The target is a DUF1232 domain-containing protein from Caulobacter.

Target sequence: MPDVGERIFRRFARLFGAMCFIYAAVCAAQKTLHDLSPDRFPDAGGLDKFLIFLALGYCLTLLARIDEKLDRLKVDRQG

Starting minibinder: HMAQIASAISQYEAYRLKMQLIKFKADNPGDPEIVKEAEELLKEIKEIQELQYKIMKMMIKNEAKEAAANA

The two are predicted to dock like this:
Amino acid sequence: MPDVGERIFRRFARLFGAMCFIYAAVCAAQKTLHDLSPDRFPDAGGLDKFLIFLALGYCLTLLARIDEKLDRLKVDRQG
Amino acid sequence: HMAQIASAISQYEAYRLKMQLIKFKADNPGDPEIVKEAEELLKEIKEIQELQYKIMKMMIKNEAKEAAANA
Repeated sequence: MPDVGERIFRRFARLFGAMCFIYAAVCAAQKTLHDLSPDRFPDAGGLDKFLIFLALGYCLTLLARIDEKLDRLKVDRQG
Repeated sequence: HMAQIASAISQYEAYRLKMQLIKFKADNPGDPEIVKEAEELLKEIKEIQELQYKIMKMMIKNEAKEAAANA
């Protein structure tokens, strides 16, 4: 039962990593649209939000890779 | 607010994996392959935690910017 909760949480964490990259792409698009049409598309945080979401997605991706490596080590040693 | 949730998830994952690696080393004390691989992964987690700190600083700056806009 506890390992089921961990697997669900891992998938949730990977989903948030993907969402962070999507939000970074949205921030970049808003910056571009702001440059082209400032009246319609205000600067919604600009580079700060882009960098925050990009870095968060990177962190979650790296942690997911480490989690996979640890799972392989545990399986190899038990089996 | 998405950034705050994602940051909390990232910090929890780093802590959870760090604890699991420490336990894994303790469960296999005489195996040099396990110790080497666990130490490499712990180093990677340390680097990720340093990045998390930088992200928190950027998030605090962004919150101050939003608070100024709302005042």

All structures and effects on binding below are a model's predictions, plausible but never measured.

## Variant 1: Y12F, E44Q, M58L

In the starting design, our first reference, binder Y12 rests against target F9, E44 forms a salt bridge with target K69, and M58 lies on target L51 and I52.

Together the changes are predicted to leave binding about the same, so none is kept. F12 and L58 hold the same partners, while Q44 only grazes target I66 and K69. Neither the hydroxyl nor the salt bridge seems essential, though opposing effects could cancel.

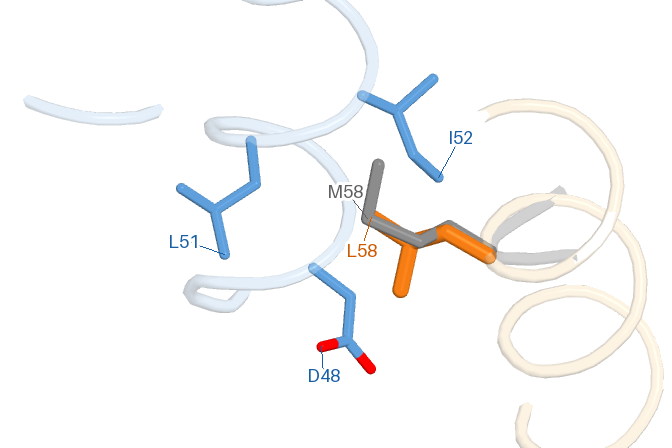
Binder M58L beside target D48, L51 and I52, with the old side chain gray, the new one orange and target residues blue. Dashes in these pictures mark polar contacts in a single prediction; the discussion ignores those that don't recur across predictions.

## Variant 2: E13Y

Binder E13, in the first helix, touches target F9, A13 and L63, with its negative charge close to target D67.

This change is predicted to strengthen binding, and the variant becomes the reference. Y13 keeps those contacts, adds target A64 and D67, and hydrogen-bonds to D67, although binder R16 loses its salt bridge to that residue. Tyrosine probably helps by replacing charge repulsion with a hydrogen bond while covering nonpolar surface with its ring.

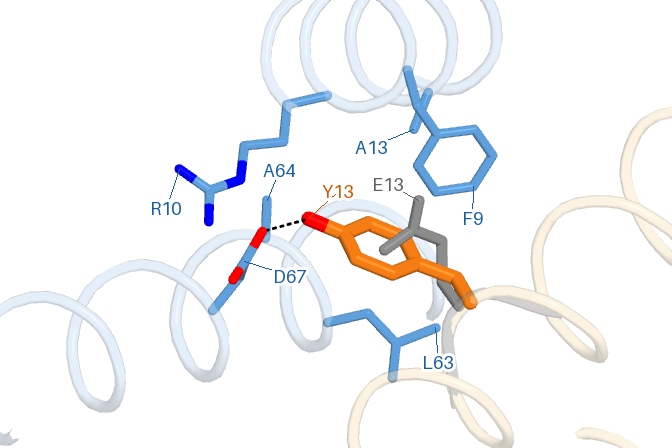
Binder E13Y among target F9, A13, L63, A64 and D67.

## Variant 3: D31N

Binder D31, in the loop between the helices, makes a salt bridge with target R77.

Predicted binding hardly moves, and D31 stays. The neutral asparagine has no lasting contact with the target, which suggests the bridge contributes little, as is common for charge pairs exposed to water.

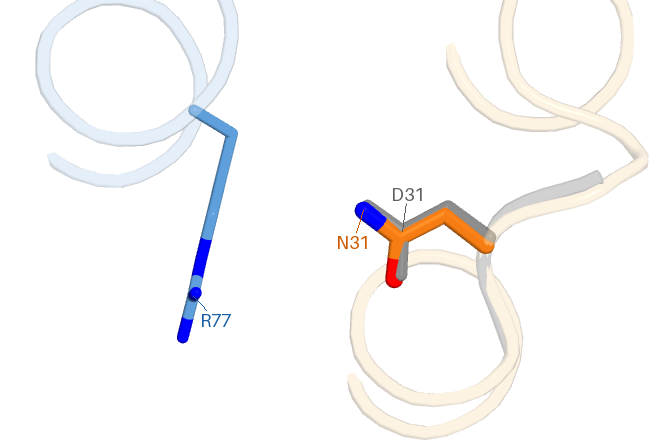
Binder D31N with target R77.

## Variant 4: I9W, L17V, F24D

Along the binder's first helix, I9 meets target F9, A13 and F16; L17 meets target L63, I66 and D67; and F24 covers target L70, L73 and K74.

The combination is predicted to weaken binding and is dropped. W9 loses target A13, V17 merely brushes target I66 and L70, and D24 scarcely reaches L70. Binder I5 also leaves target F16. Lost hydrophobic packing is the likely cause, but no single change can be blamed.

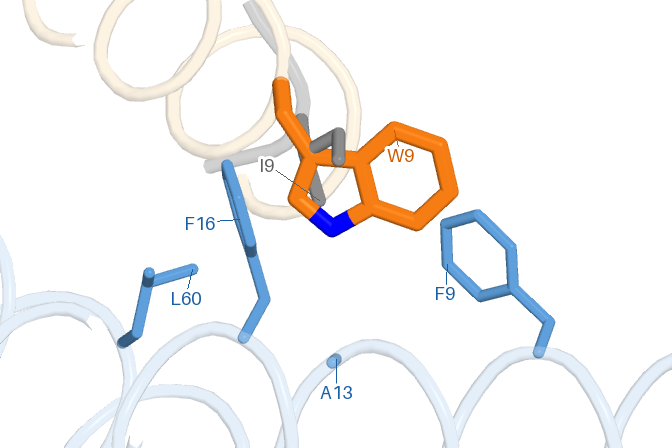
Binder I9W near target F9, A13, F16 and L60.

## Variant 5: I55T

In the second helix, binder I55 sits against target A55 and L56.

The prediction is for essentially unchanged binding, so the reference stands. T55 retains both contacts and also touches target I52. Threonine is beta-branched like isoleucine and still offers a methyl group, which may be enough here.

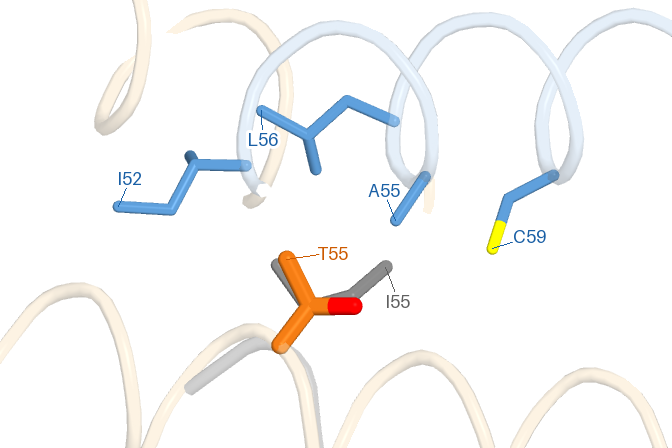
Binder I55T beside target I52, A55 and L56.

## Variant 6: Y13W

Binder Y13 contacts target F9, A13, L63 and A64 and hydrogen-bonds to target D67.

Tryptophan is predicted to bind about equally well, and tyrosine stays. W13 loses the hydrogen bond but keeps the same neighbors and reaches target L60. Either the extra packing compensates, or an aromatic ring in place of the acid matters more than the hydrogen bond does.

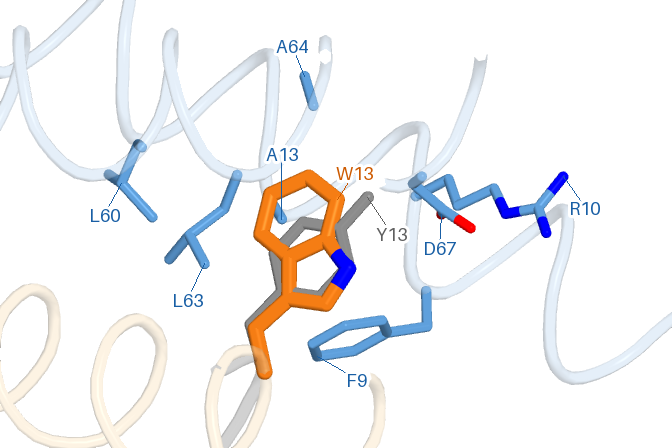
Binder Y13W among target F9, A13, L60, L63, A64 and D67.

## Variant 7: L17F, I45L, L51K

Binder L17 lies against target L63, I66 and D67. In the second helix, I45 touches target I66, and L51 touches target Y58 and C59.

These changes are predicted to weaken binding sharply and are discarded. F17 loses target I66, which binder I48 picks up, while L45 and K51 keep their partners. Elsewhere, binder I9, Y13 and A14 lose target F9, A64 and L63, respectively. The bulkier ring may displace the first helix, and lysine may be costly on a nonpolar patch, but the effects cannot be separated.

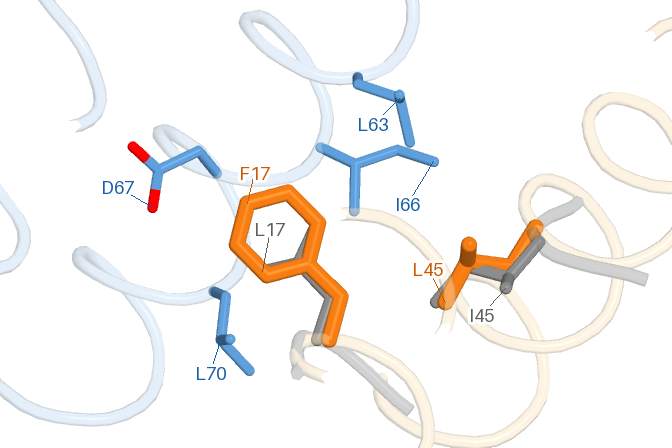
Binder L17F and I45L around target L63, I66, D67 and L70.

## Variant 8: M2L, N28A, M58L

In the reference, binder M2 contacts target M19 and F53, loop residue N28 skims target R77, and M58 touches target I52.

No appreciable shift in binding is predicted, and the changes are not retained. L2 adds target F16, while A28 and L58 touch what their predecessors did. Leucine seems an adequate stand-in for both methionines, being similarly sized and hydrophobic.

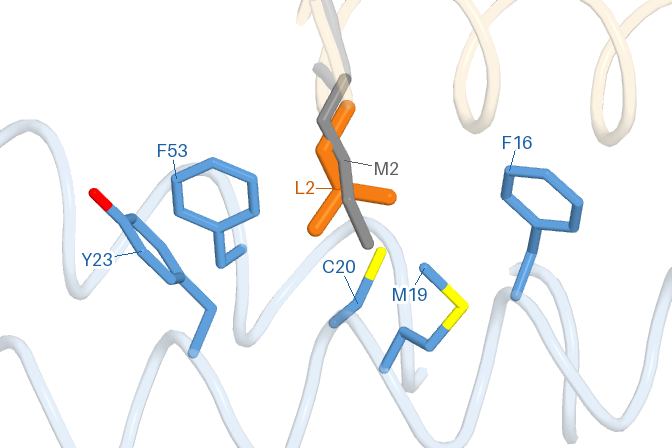
Binder M2L near target F16, M19 and F53.

## Variant 9: Y13R, I45M, I48L

Binder Y13 spans target F9, A13, L63, A64 and D67. I45 meets target I66, and I48 nestles against target C59, L62 and L63.

Predicted binding weakens, so the reference holds. R13 touches only target F9, whereas M45 gains target L63 and L48 keeps its partners. Binder S10, A14 and E44 also lose contacts. Arginine forms no salt bridge with target D67, and losing the ring is a plausible cause, though the other changes may contribute.

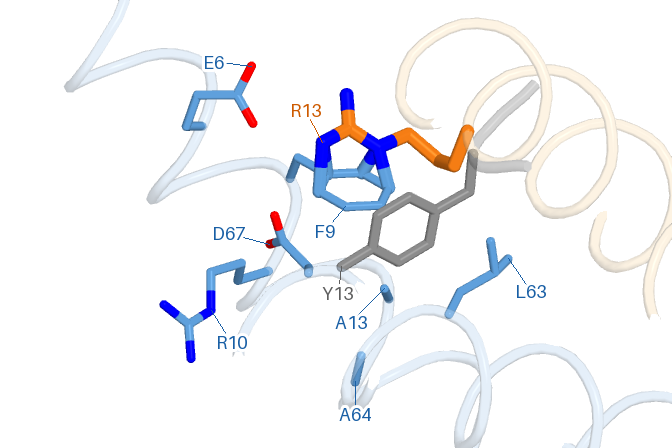
Binder Y13R with target F9, A13, L63, A64 and D67.

## Variant 10: N62Q

Binder N62, late in the second helix, touches target I52.

The change is predicted to be roughly neutral for binding and is not adopted. Longer by a methylene, Q62 contacts target K49 instead, apparently trading one peripheral contact for another of similar value.

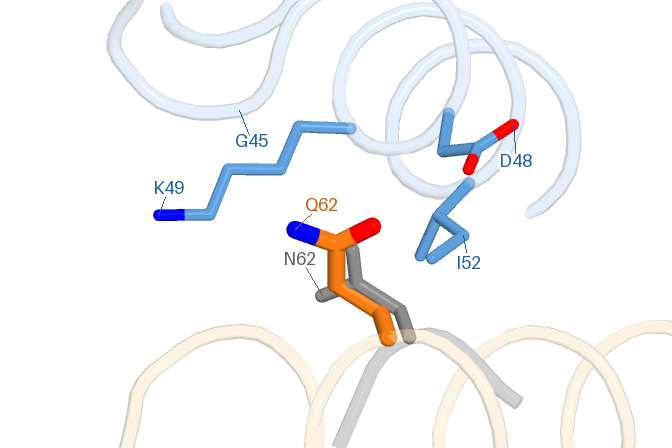
Binder N62Q near target D48, K49 and I52.

## Variant 11: I5P, I55T, N62Q

Binder I5 leans on target F16, I55 on target A55 and L56, and N62 on target I52.

This set is predicted to strengthen binding, and all three changes enter the reference. P5 still meets target F16, T55 adds target I52, and Q62 moves to target K49. Binder L51 gains target A55, while E44 loses target I66.

I55T and N62Q are each neutral alone, which points to the proline or to the combination. Proline is best tolerated near a helix's start and might adjust that end of the binder, but the contacts do not settle the reason.

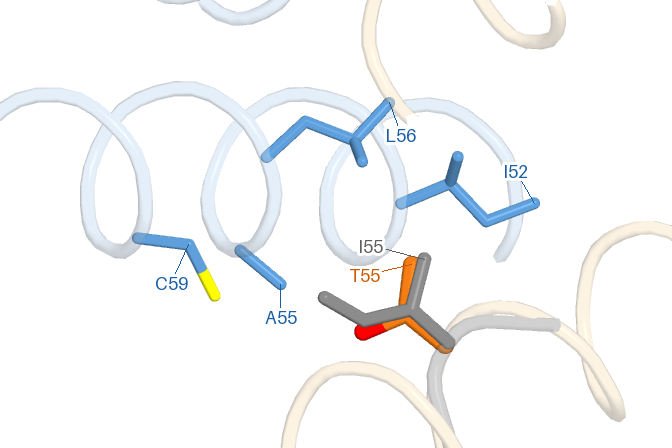
Binder I55T with target I52, A55, L56 and C59.

## Variant 12: Y13L, R16M, Q62T

Binder Y13 fills its site among target F9, A13, L63, A64 and D67. In this reference, R16 touches target F9 and again pairs with D67, and Q62 meets target K49.

The variant is predicted to weaken binding and is set aside. L13 keeps only target F9 and L63, M16 has no persistent partner, and T62 just grazes target D48 and I52. Losing both the hydrogen bond and the salt bridge to target D67, along with the ring's coverage, probably matters, though no change is isolated.

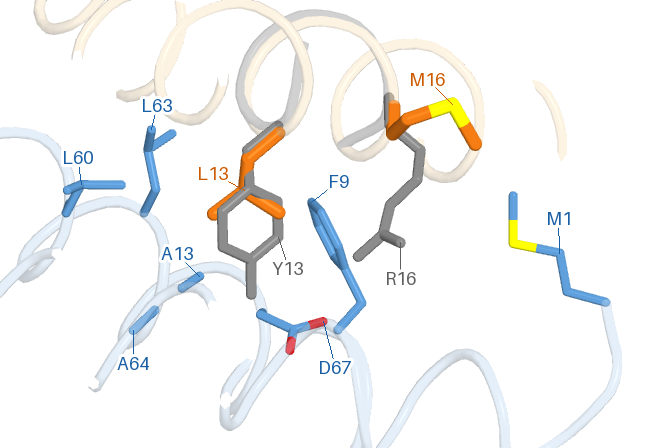
Binder Y13L and R16M near target F9, A13, L63 and D67.

## Variant 13: H1W

H1, at the binder's N-terminus, makes no consistent contact with the target.

Tryptophan here is predicted to weaken binding greatly, so histidine stays. W1 finds no stable partner either. Binder R16 gains a salt bridge with target E6 and L51 loses target A55, but these shifts do not explain so large an effect.

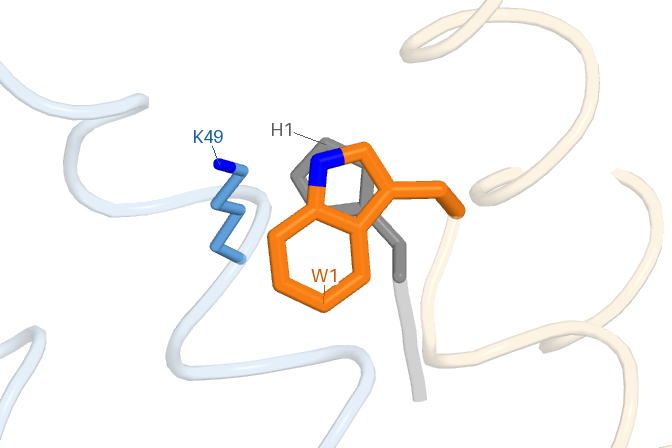
Binder H1W with target K49.

## Variant 14: A3L, L21Y, I48F

Binder A3 touches target F53, L21 touches target L70, and I48 fits against target C59, L62 and L63.

Binding is predicted to be much weaker, and the variant is rejected. The model cannot place the binder with confidence, so there are no reliable new contacts to read. All three changes enlarge side chains already touching the target, making crowding a reasonable guess.

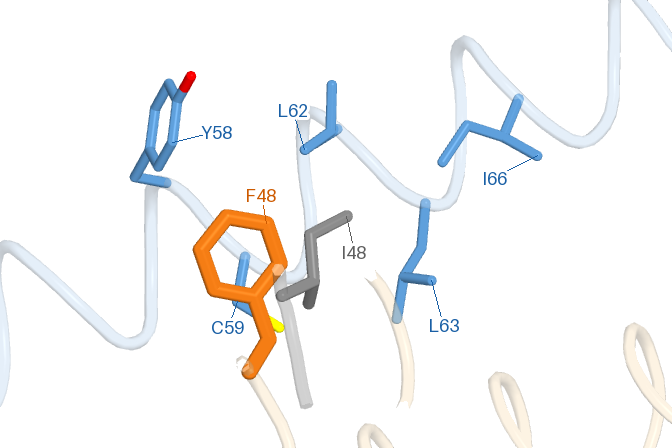
Binder I48F among target C59, L62, L63 and I66.

## Variant 15: I34L, I45Y, L51A

Along the binder's second helix, I34 contacts target R77, I45 contacts target I66, and L51 covers target A55, Y58 and C59.

The changes are predicted to weaken binding and are not carried forward. L34 keeps its partner, but Y45 only brushes target I66 and A51 hardly reaches target C59. Binder I48 and T55 lose target C59 and I52, respectively. Despite new contacts from binder R16, L41 and E44, thinner packing in the middle of this helix seems to dominate.

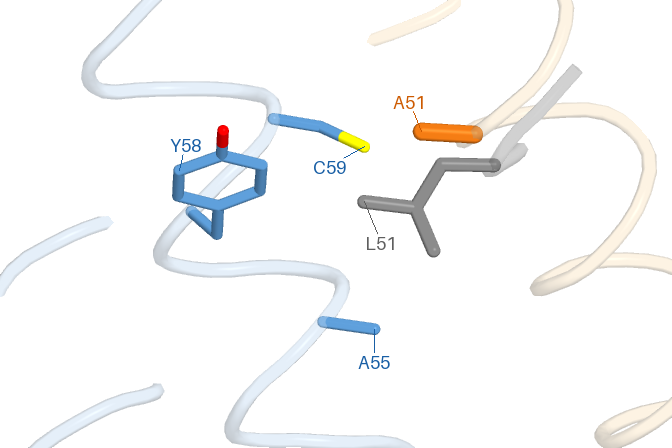
Binder L51A beside target A55, Y58 and C59.

## Variant 16: L17Y, L21M, L51I

Binder L17 rests on target L63, I66 and D67, L21 on target L70, and L51 on target A55, Y58 and C59.

A large weakening of binding is predicted, leaving the reference in place. Y17 adds target E6 and F9 and hydrogen-bonds to target D67, but binder Y13 loses target A13, L63 and A64. M21 makes only glancing contact, and I51 loses target A55. As in variant 7, a ring at position 17 may disturb Y13, although both variants carry other changes.

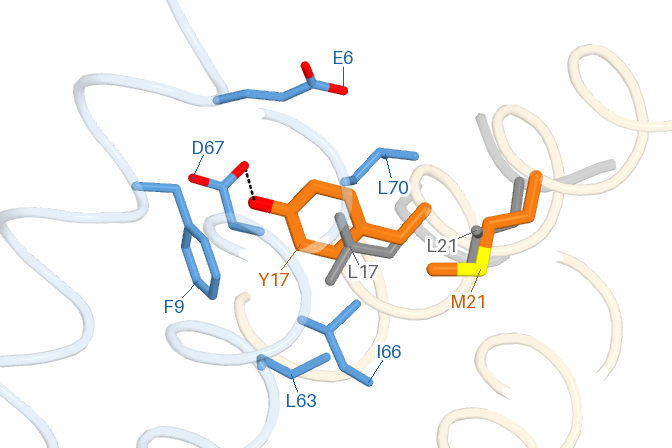
Binder L17Y and L21M near target E6, F9, L63, I66, D67 and L70.

## Variant 17: H1S, I22K, D31N

In the current reference, none of these binder residues holds a contact with the target: H1 at the terminus, I22 in the first helix, or D31 in the loop.

Together they are predicted to strengthen binding, and all are kept. S1, K22 and N31 do not engage the target either, so contacts cannot explain the gain. D31N alone is neutral in an earlier reference. Lysine may suit an exposed helix position better than isoleucine, or a small residue may suit the terminus, but neither is tested alone.

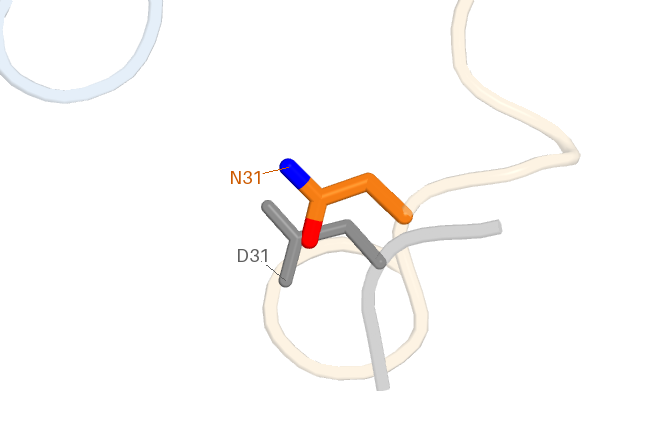
Binder D31N, with no target residue close enough to draw.

## The resulting design and what the target wants

Variant 17 is the best overall and is predicted to bind far more strongly than the start. It carries H1S, I5P, E13Y, I22K, D31N, I55T and N62Q.

Final sequence: SMAQPASAISQYYAYRLKMQLKKFKADNPGNPEIVKEAEELLKEIKEIQELQYKTMKMMIKQEAKEAAANA

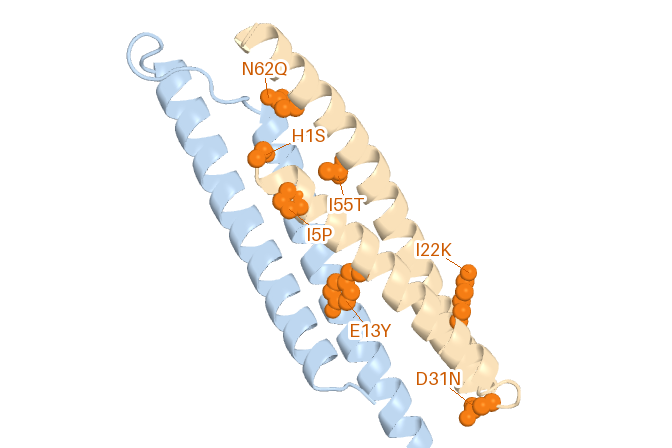
The final complex, with the target pale blue, the binder pale orange and side chains that differ from the start as orange spheres.

The predictions favor two helices covering a long, mostly hydrophobic target surface. The clearest preference is for an aromatic residue at binder position 13, between target F9, L63 and D67. Tyrosine and tryptophan both serve, glutamate does worse, and so do variants containing leucine or arginine there.

Around it, the favored designs keep medium-sized aliphatic side chains at binder I9, L17, L21, I45, I48 and L51, with F24 over target L70 and L73. Combinations that enlarge, shrink or charge these residues fare poorly, especially those with a ring at position 17 or added bulk at 3, 21 and 48 together.

The edges are more forgiving: binder positions 2 and 58 accept leucine, 55 accepts threonine, and the salt bridges from 31 and 44 appear dispensable. Residues outside the interface still count in these predictions, which argue against tryptophan at position 1 and favor the set of polar residues S1, K22 and N31.